Side-chain edits in a nanobody directed at a Pseudomonas HeH/LEM domain-containing protein

The target is a HeH/LEM domain-containing protein from Pseudomonas.

Target sequence: MELTYSAQTTDFDPDKRYRNPQYFDKPESGVTKVTVVGDWPVVVEAYKAVQIEVDLVEPGGAAETDPAKMGVADLRDWLTAQGIEFDPKASKAEIVKLIPAS

Starting nanobody, numbered sequentially and not by an antibody scheme: EVQLVESGGGLVQPGGSLTLSCAASGFTFSTNYMAWYRQAPGKKRELVAGIDKYGSTSYMDSVKGRFTISRDNAKNSVYLQMNSLRAEDTAVYYCATILLVRGPYKFVWGQGTLVTVSS

Here is the predicted structure of the unmutated complex.
Amino acid sequence: MELTYSAQTTDFDPDKRYRNPQYFDKPESGVTKVTVVGDWPVVVEAYKAVQIEVDLVEPGGAAETDPAKMGVADLRDWLTAQGIEFDPKASKAEIVKLIPAS
Amino acid sequence: EVQLVESGGGLVQPGGSLTLSCAASGFTFSTNYMAWYRQAPGKKRELVAGIDKYGSTSYMDSVKGRFTISRDNAKNSVYLQMNSLRAEDTAVYYCATILLVRGPYKFVWGQGTLVTVSS
């Protein structure tokens, strides 16, 4: 069987078998492949040690990568990570203008 | 016992509208993600729309702008307003929740309600 270790709380695929990576103990028996969503190195290392295929996936929908499409809270975090200062009281329309031309 | 009961399915012409309802019991409705899935003949069950405990919604691409999911925590109910219906929307629609437990996550399904879109 194939498992998906994910901390997601929405958008579940009924064809997947989900496990909570926060409560991971040890590899399950009968597993042929695991998908690990997000950064869960204990899960990854444990399954690799028993020679099970591990597929790493970034959390779905957790991060918009185009800053022009982000909500205002995410855009503020993005600008901070770029080292771009902005007025914390500024509207989204005002801080969108701070996005660098690529 | 966890139970989900769908209603509101039927036969409708293309371009028509239907409202599906789902009554829930046996769990804490206000804190659980609720979703509508559908299954057409010969196809896998697919996520149509979801709504989290904060009221944040998501939709599959083909239904965006036509379908609206909502919840009423006082009535332990979730709804799917379906507008501008198309033949490809014909399916059995299932209300669902996922119980986020320490072990395997558990899907809970209703019995399904049939929506047929036909001229």

Every structure and change in binding described here is computed, not measured.

The first mutant changes the binder's Tyr33 to Gln and Phe107 to Arg. Tyr33, in CDR1, lies against target Thr10 and Phe12 and hydrogen-bonds to the Asp11 backbone, while Phe107, in CDR3, touches target Phe12, Asp13, Pro14 and Tyr18. Judged against the starting design, which is the reference until bettered, the pair confers greatly diminished predicted binding. No reliable bound structure emerges, perhaps because two rings around target Phe12 give way to polar groups.

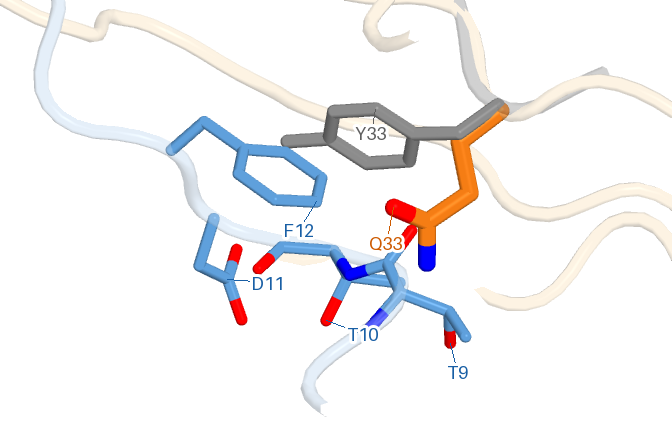
Tyr33 to Gln is overlaid on the reference pose near target Thr10, Asp11 and Phe12, with the old side chain gray, the new one orange and target residues blue. Each close-up shows one of several predicted models, with close polar atoms joined by dashes; the discussion ignores those that don't recur across predictions.

The second mutant changes Tyr33 to Arg and Tyr105 to Thr. Tyr105, in CDR3, contacts target Phe12, Tyr18, Arg19 and Asn20, hydrogen-bonds to Asn20 and the Ser6 backbone, and pairs its main chain with that of Tyr18. One would expect this variant to bind far more weakly than the reference. Its placement is uncertain, and the loss of either ring could be responsible.

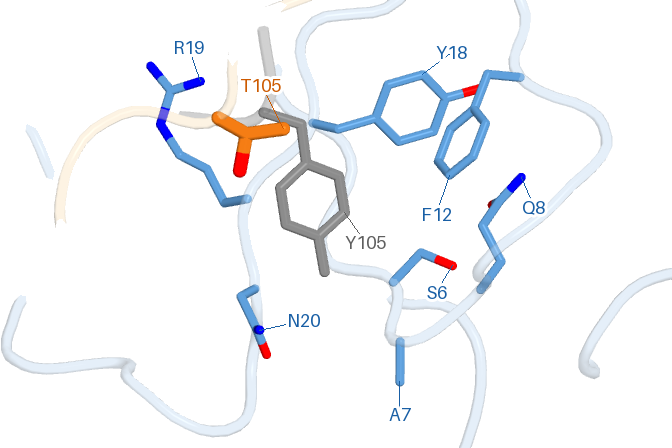
Tyr105 to Thr is overlaid on the reference pose near target Phe12, Tyr18 and Asn20.

Next come Arg102 to Ile, at a CDR3 position touching target Tyr23, and Phe107 to Trp, beside target Phe12 and Pro14. What these edits do, in the prediction, is sharply reduce binding. The complex cannot be modelled with confidence. Tryptophan may be too bulky at 107, although its effect is not isolated.

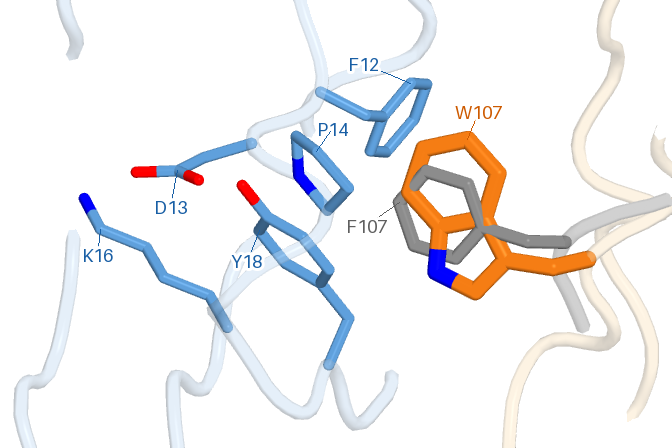
Phe107 to Trp is overlaid on the reference pose near target Phe12, Pro14 and Tyr18.

Arg102 to Lys and Tyr105 to Ser alter the contacts with target Tyr23 and the strand carrying Tyr18 and Arg19. As modelled, this mutant looks like a large step backward, with no dependable pose. Lysine preserves the charge whereas serine removes most of a side chain, so lost packing at 105 is a plausible cause.

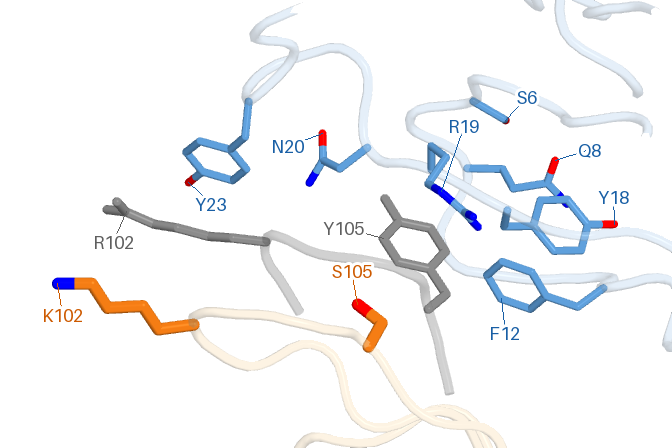
Tyr105 to Ser and Arg102 to Lys are overlaid on the reference pose near target Tyr18, Asn20 and Tyr23.

The same contacts are affected by Arg102 to Leu and Tyr105 to Val. Once these edits are made, the binder is predicted to grip the target much more loosely than the reference does. No clear binding geometry results, which suggests that hydrophobic character at both positions is not sufficient here.

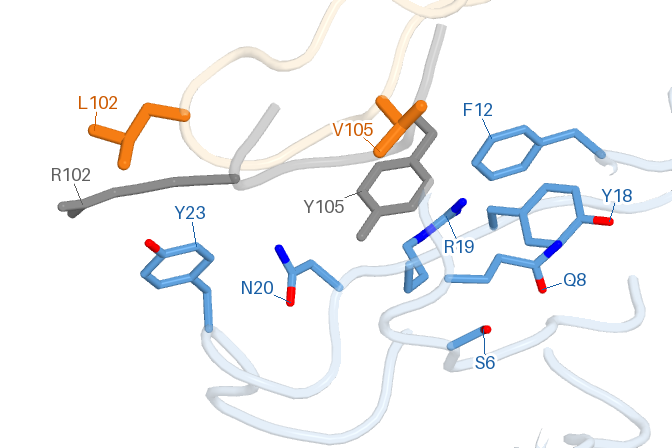
Tyr105 to Val and Arg102 to Leu are overlaid on the reference pose near target Tyr18, Asn20 and Tyr23.

Ser58 to Ile replaces a CDR2 residue hydrogen-bonded to target Asp11, and the accompanying Phe107 to Ile replaces the ring beside target Phe12 and Pro14. Judged against the reference, they confer much poorer computed binding. The pose is unresolved, but isoleucine supplies neither a hydroxyl nor a flat ring, and either loss may matter.

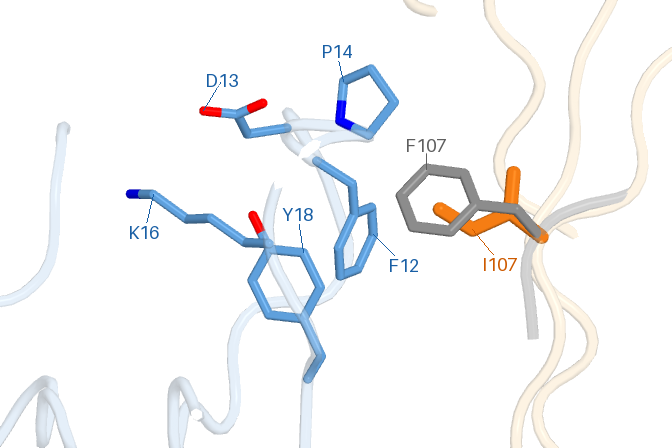
Phe107 to Ile is overlaid on the reference pose near target Phe12, Asp13 and Pro14.

Tyr105 to Ile is then made alone, removing the ring that rests on target Phe12 and Tyr18 through Asn20. One would expect this mutant to bind far more weakly than the reference. It has no trustworthy pose, so the starting design appears to depend on the tyrosine's packing, its hydrogen bonds or both.

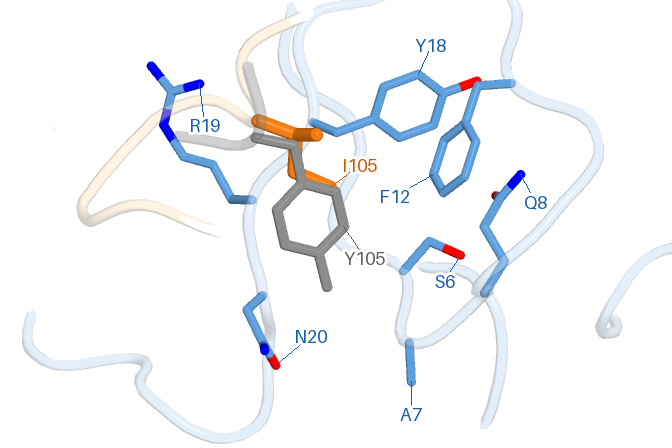
Tyr105 to Ile is overlaid on the reference pose near target Ser6, Phe12, Tyr18 and Asn20.

Ile98 to Phe and Pro104 to Ile change CDR3 residues that touch target Phe12 and Arg19, respectively. What the pair does is severely reduce predicted binding, leaving the binder's position in doubt. A ring at 98 might crowd target Phe12, and removing proline might alter the loop, but this mutant cannot separate the two.

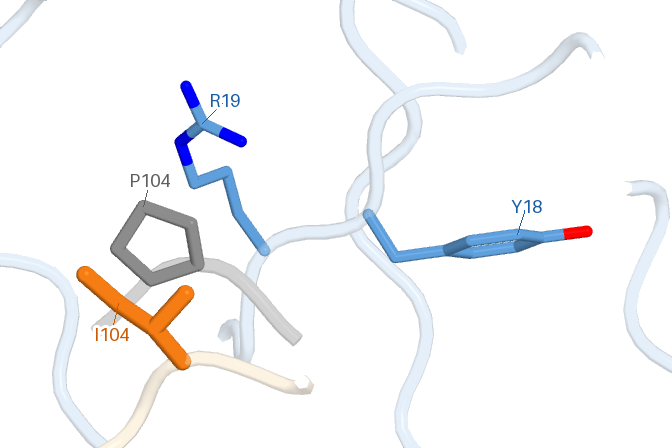
Pro104 to Ile is overlaid on the reference pose near target Tyr18 and Arg19.

Ile98 to Leu is combined with Leu100 to Phe. Both original residues contact target Phe12, and Leu100 also meets target Thr9. In the prediction, this mutant looks like a major step backward, and no credible complex is obtained. Both edits remain hydrophobic, so the difficulty may lie in shape or size.

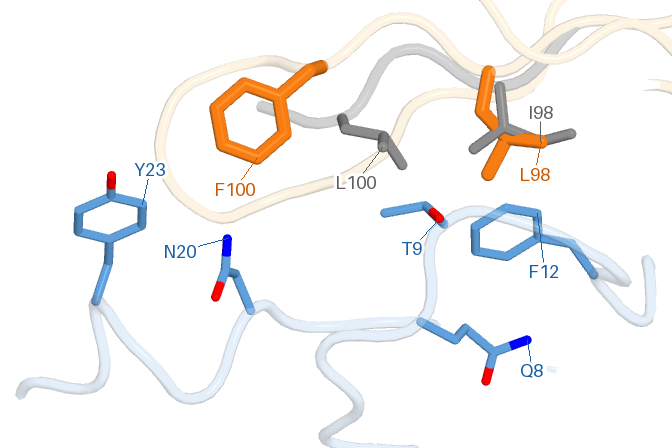
Leu100 to Phe and Ile98 to Leu are overlaid on the reference pose near target Thr9 and Phe12.

Tyr33 to Trp and Ile98 to Val also change two neighbours of target Phe12, the first of them bonded to the target's Asp11 backbone. With both made, the binder is expected to grip the target more tightly than the reference does. Trp33 loses that hydrogen bond but lies across target Thr10, Asp11 and Phe12, while Val98 still reaches Phe12. A broader ring and a smaller aliphatic residue may together fit this loop better. Both edits are carried into the new reference.

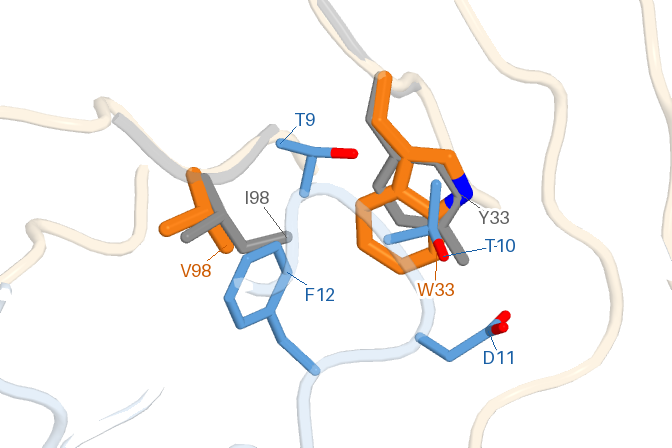
Tyr33 to Trp and Ile98 to Val appear near target Thr10 through Phe12, with the old binder overlaid on the new pose.

Trp33 to Lys next exchanges the ring covering target Thr10 through Phe12 for a flexible, charged chain. Judged against the new reference, it confers greatly diminished predicted binding, without a reliable pose. Despite the nearby target Asp11, this site seems to need a broad packing surface more than a positive charge, consistent with the earlier Gln and Arg mutants.

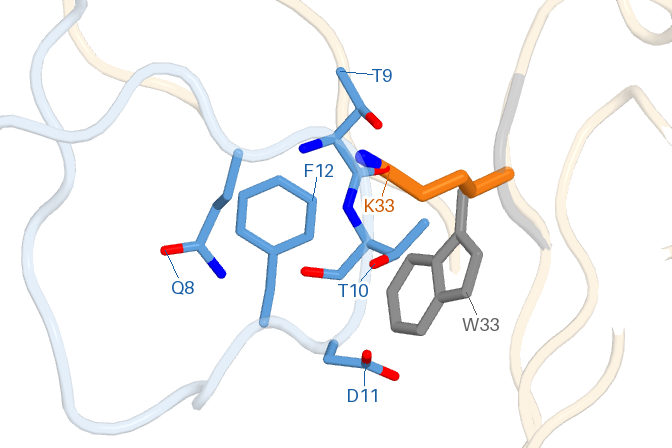
Trp33 to Lys is overlaid on the reference pose near target Thr10, Asp11 and Phe12.

Tyr54 to Gln is paired with Arg102 to Ile. In the reference, Tyr54 of CDR2 rests against target Arg76, and Arg102 against target Tyr23. One would expect this variant to bind more weakly. Ile102 keeps the contact with Tyr23, whereas Gln54 finds no lasting partner, which points tentatively to the loss at 54.

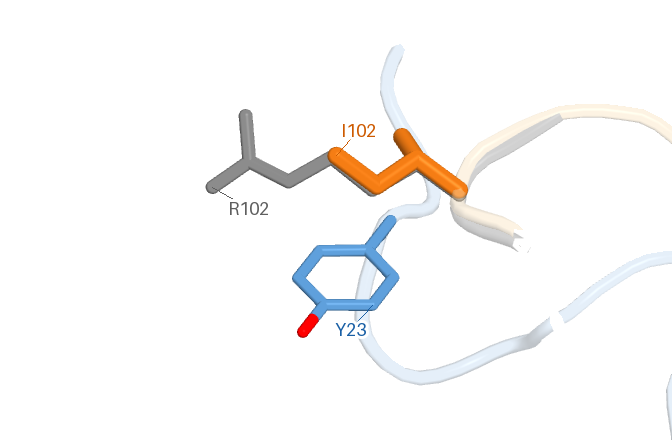
Arg102 to Ile is shown beside target Tyr23.

Tyr54 to Ala and Val98 to Thr affect the contacts with target Arg76 and Phe12, respectively. Their computed effect is to reduce binding greatly. Ala54 makes no persistent contact, while Thr98 still touches Phe12. Threonine resembles valine in shape, so a hydroxyl beside the target's nonpolar ring may add to the cost of losing Tyr54.

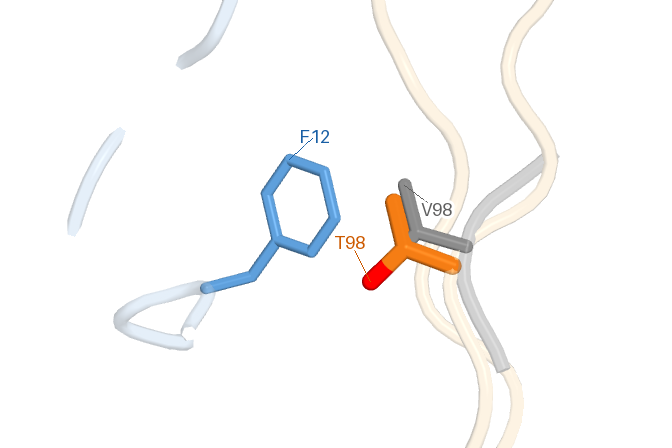
Val98 to Thr is shown beside target Phe12.

Pro104 to Ile, at the position touching target Arg19, is now made alone. As modelled, this mutant looks like an improvement. Ile104 keeps that contact, and its neighbours change partners. Binder Gly103 gains a main-chain hydrogen bond with target Asn20, Leu100 moves from target Thr9 and Phe12 to Asn20 and Tyr23, and binder Arg102 leaves Tyr23. Removing proline's constraint probably lets CDR3 settle against Asn20. The earlier result with this edit may therefore reflect Phe98 or the different background. Ile104 joins the reference.

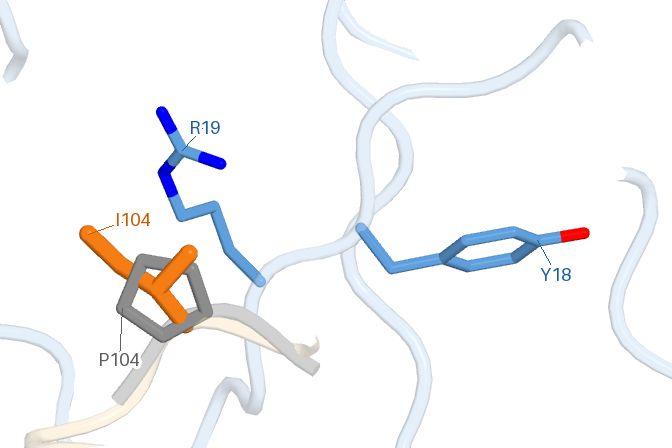
Pro104 to Ile is shown beside target Tyr18 and Arg19.

Trp33 to Tyr, over target Thr10 through Phe12, comes with Tyr105 to Glu. In this reference Tyr105 has its original contacts and also bonds to the target's Gln8 backbone. Once the edits are made, the binder is predicted to grip far more loosely. Tyr33 recovers its bond to the Asp11 backbone, but Glu105 keeps only packing against target Phe12 and Tyr18, losing even the main-chain hydrogen bond. A carboxylate is probably ill suited to these rings, though the reversion at 33 may contribute.

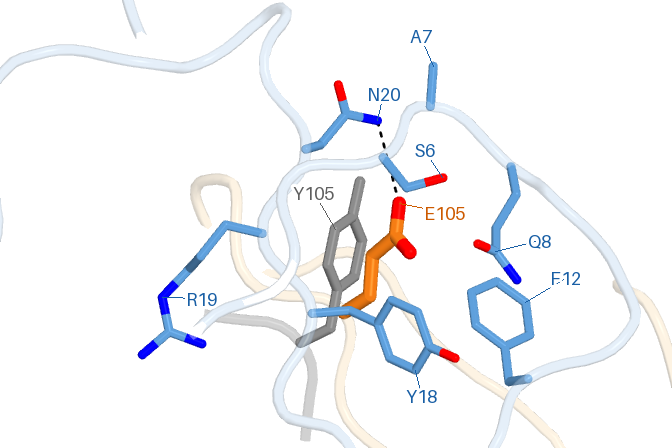
Tyr105 to Glu is shown among target Ser6, Gln8, Phe12, Tyr18 and Asn20.

Lys106 to Asp changes a CDR3 residue with no stable target contact, and Phe107 to Leu changes one now lying along target Phe12, Asp13 and Pro14. Judged against the reference, the pair confers much weaker predicted binding. Asp106 likewise has no steady partner, and Leu107 retains only Pro14. Leucine appears unable to span the loop, although the charge reversal near an acidic stretch of the target could also count.

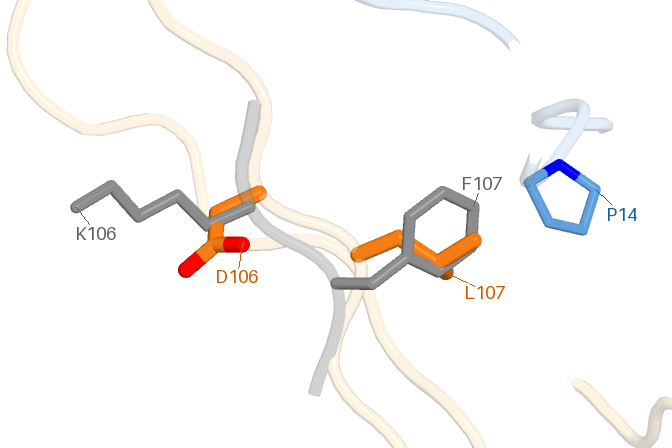
Phe107 to Leu and Lys106 to Asp appear with target Pro14, with the old binder overlaid on the new pose.

Trp33 to Tyr and Val98 to Ile restore two starting residues beside target Phe12 while leaving Ile104 in place. One would expect this variant to bind more weakly than the reference. Tyr33 trades packing against target Asp11 for the backbone hydrogen bond, and Ile98 touches Phe12. The advantage of Trp33 with Val98 thus seems to persist in the altered loop setting, though their individual shares remain unknown.

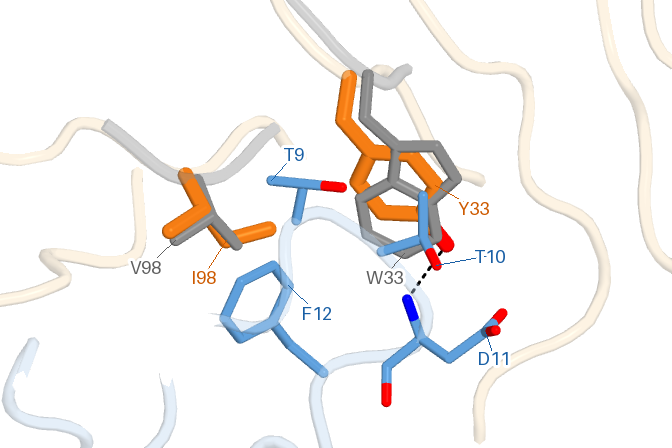
Trp33 to Tyr and Val98 to Ile are shown near target Thr10, Asp11 and Phe12.

Tyr105 to Ile and Lys106 to His replace the tyrosine bonded to target Ser6, Gln8, Tyr18 and Asn20, together with its unengaged neighbour. In the prediction, this mutant looks like an improvement, and both edits are kept. Ile105 retains packing against target Phe12 and Tyr18 and the main-chain bond to Tyr18 but gives up the other contacts, and His106 forms no lasting ones. The contacts do not explain the gain. Since Ile105 alone fares very badly in the starting design, its effect presumably depends on His106, the intervening edits or both.

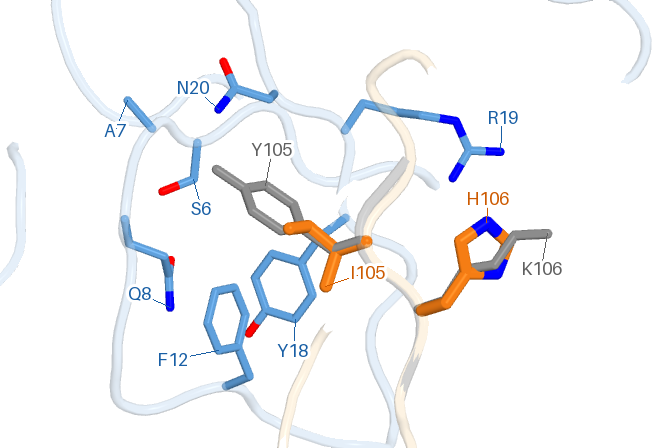
Tyr105 to Ile and Lys106 to His are shown near target Phe12, Tyr18 and Asn20.

This mutant is the best design overall, combining Tyr33 to Trp, Ile98 to Val, Pro104 to Ile, Tyr105 to Ile and Lys106 to His. It is predicted to bind far better than the starting nanobody, and its interface is modelled with confidence.

Final sequence: EVQLVESGGGLVQPGGSLTLSCAASGFTFSTNWMAWYRQAPGKKRELVAGIDKYGSTSYMDSVKGRFTISRDNAKNSVYLQMNSLRAEDTAVYYCATVLLVRGIIHFVWGQGTLVTVSS

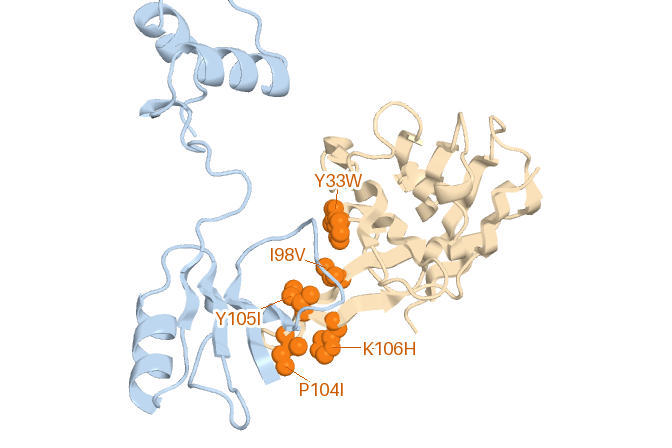
The final complex is shown with the target pale blue, the binder pale orange and the side chains that differ from the start as orange spheres.

The predictions favor a binder that surrounds target Phe12 with well-fitted nonpolar side chains: a broad aromatic at 33 paired with a small aliphatic residue at 98, Ile at 105 alongside His106, and Phe at 107. They also favor Ile over Pro at 104, with CDR3 forming main-chain hydrogen bonds to target Tyr18 and Asn20 and placing Leu100 against target Asn20 and Tyr23. The binder's Tyr37 and Trp109 against target Pro14, Leu47 and Ser58 at target Asp11, and Lys44 in a salt bridge with target Asp15 complete the interface, although none is tested alone.

The predictions disfavor Lys at 33 and, on the less direct evidence of paired edits, Gln or Arg there, Phe, Leu or Thr at 98, small or acidic residues at 105, and replacement of Phe107 or Tyr54. These preferences can depend on the surrounding sequence, as position 105 shows, and they appear to reward close packing and main-chain pairing more than the retention of every side-chain hydrogen bond.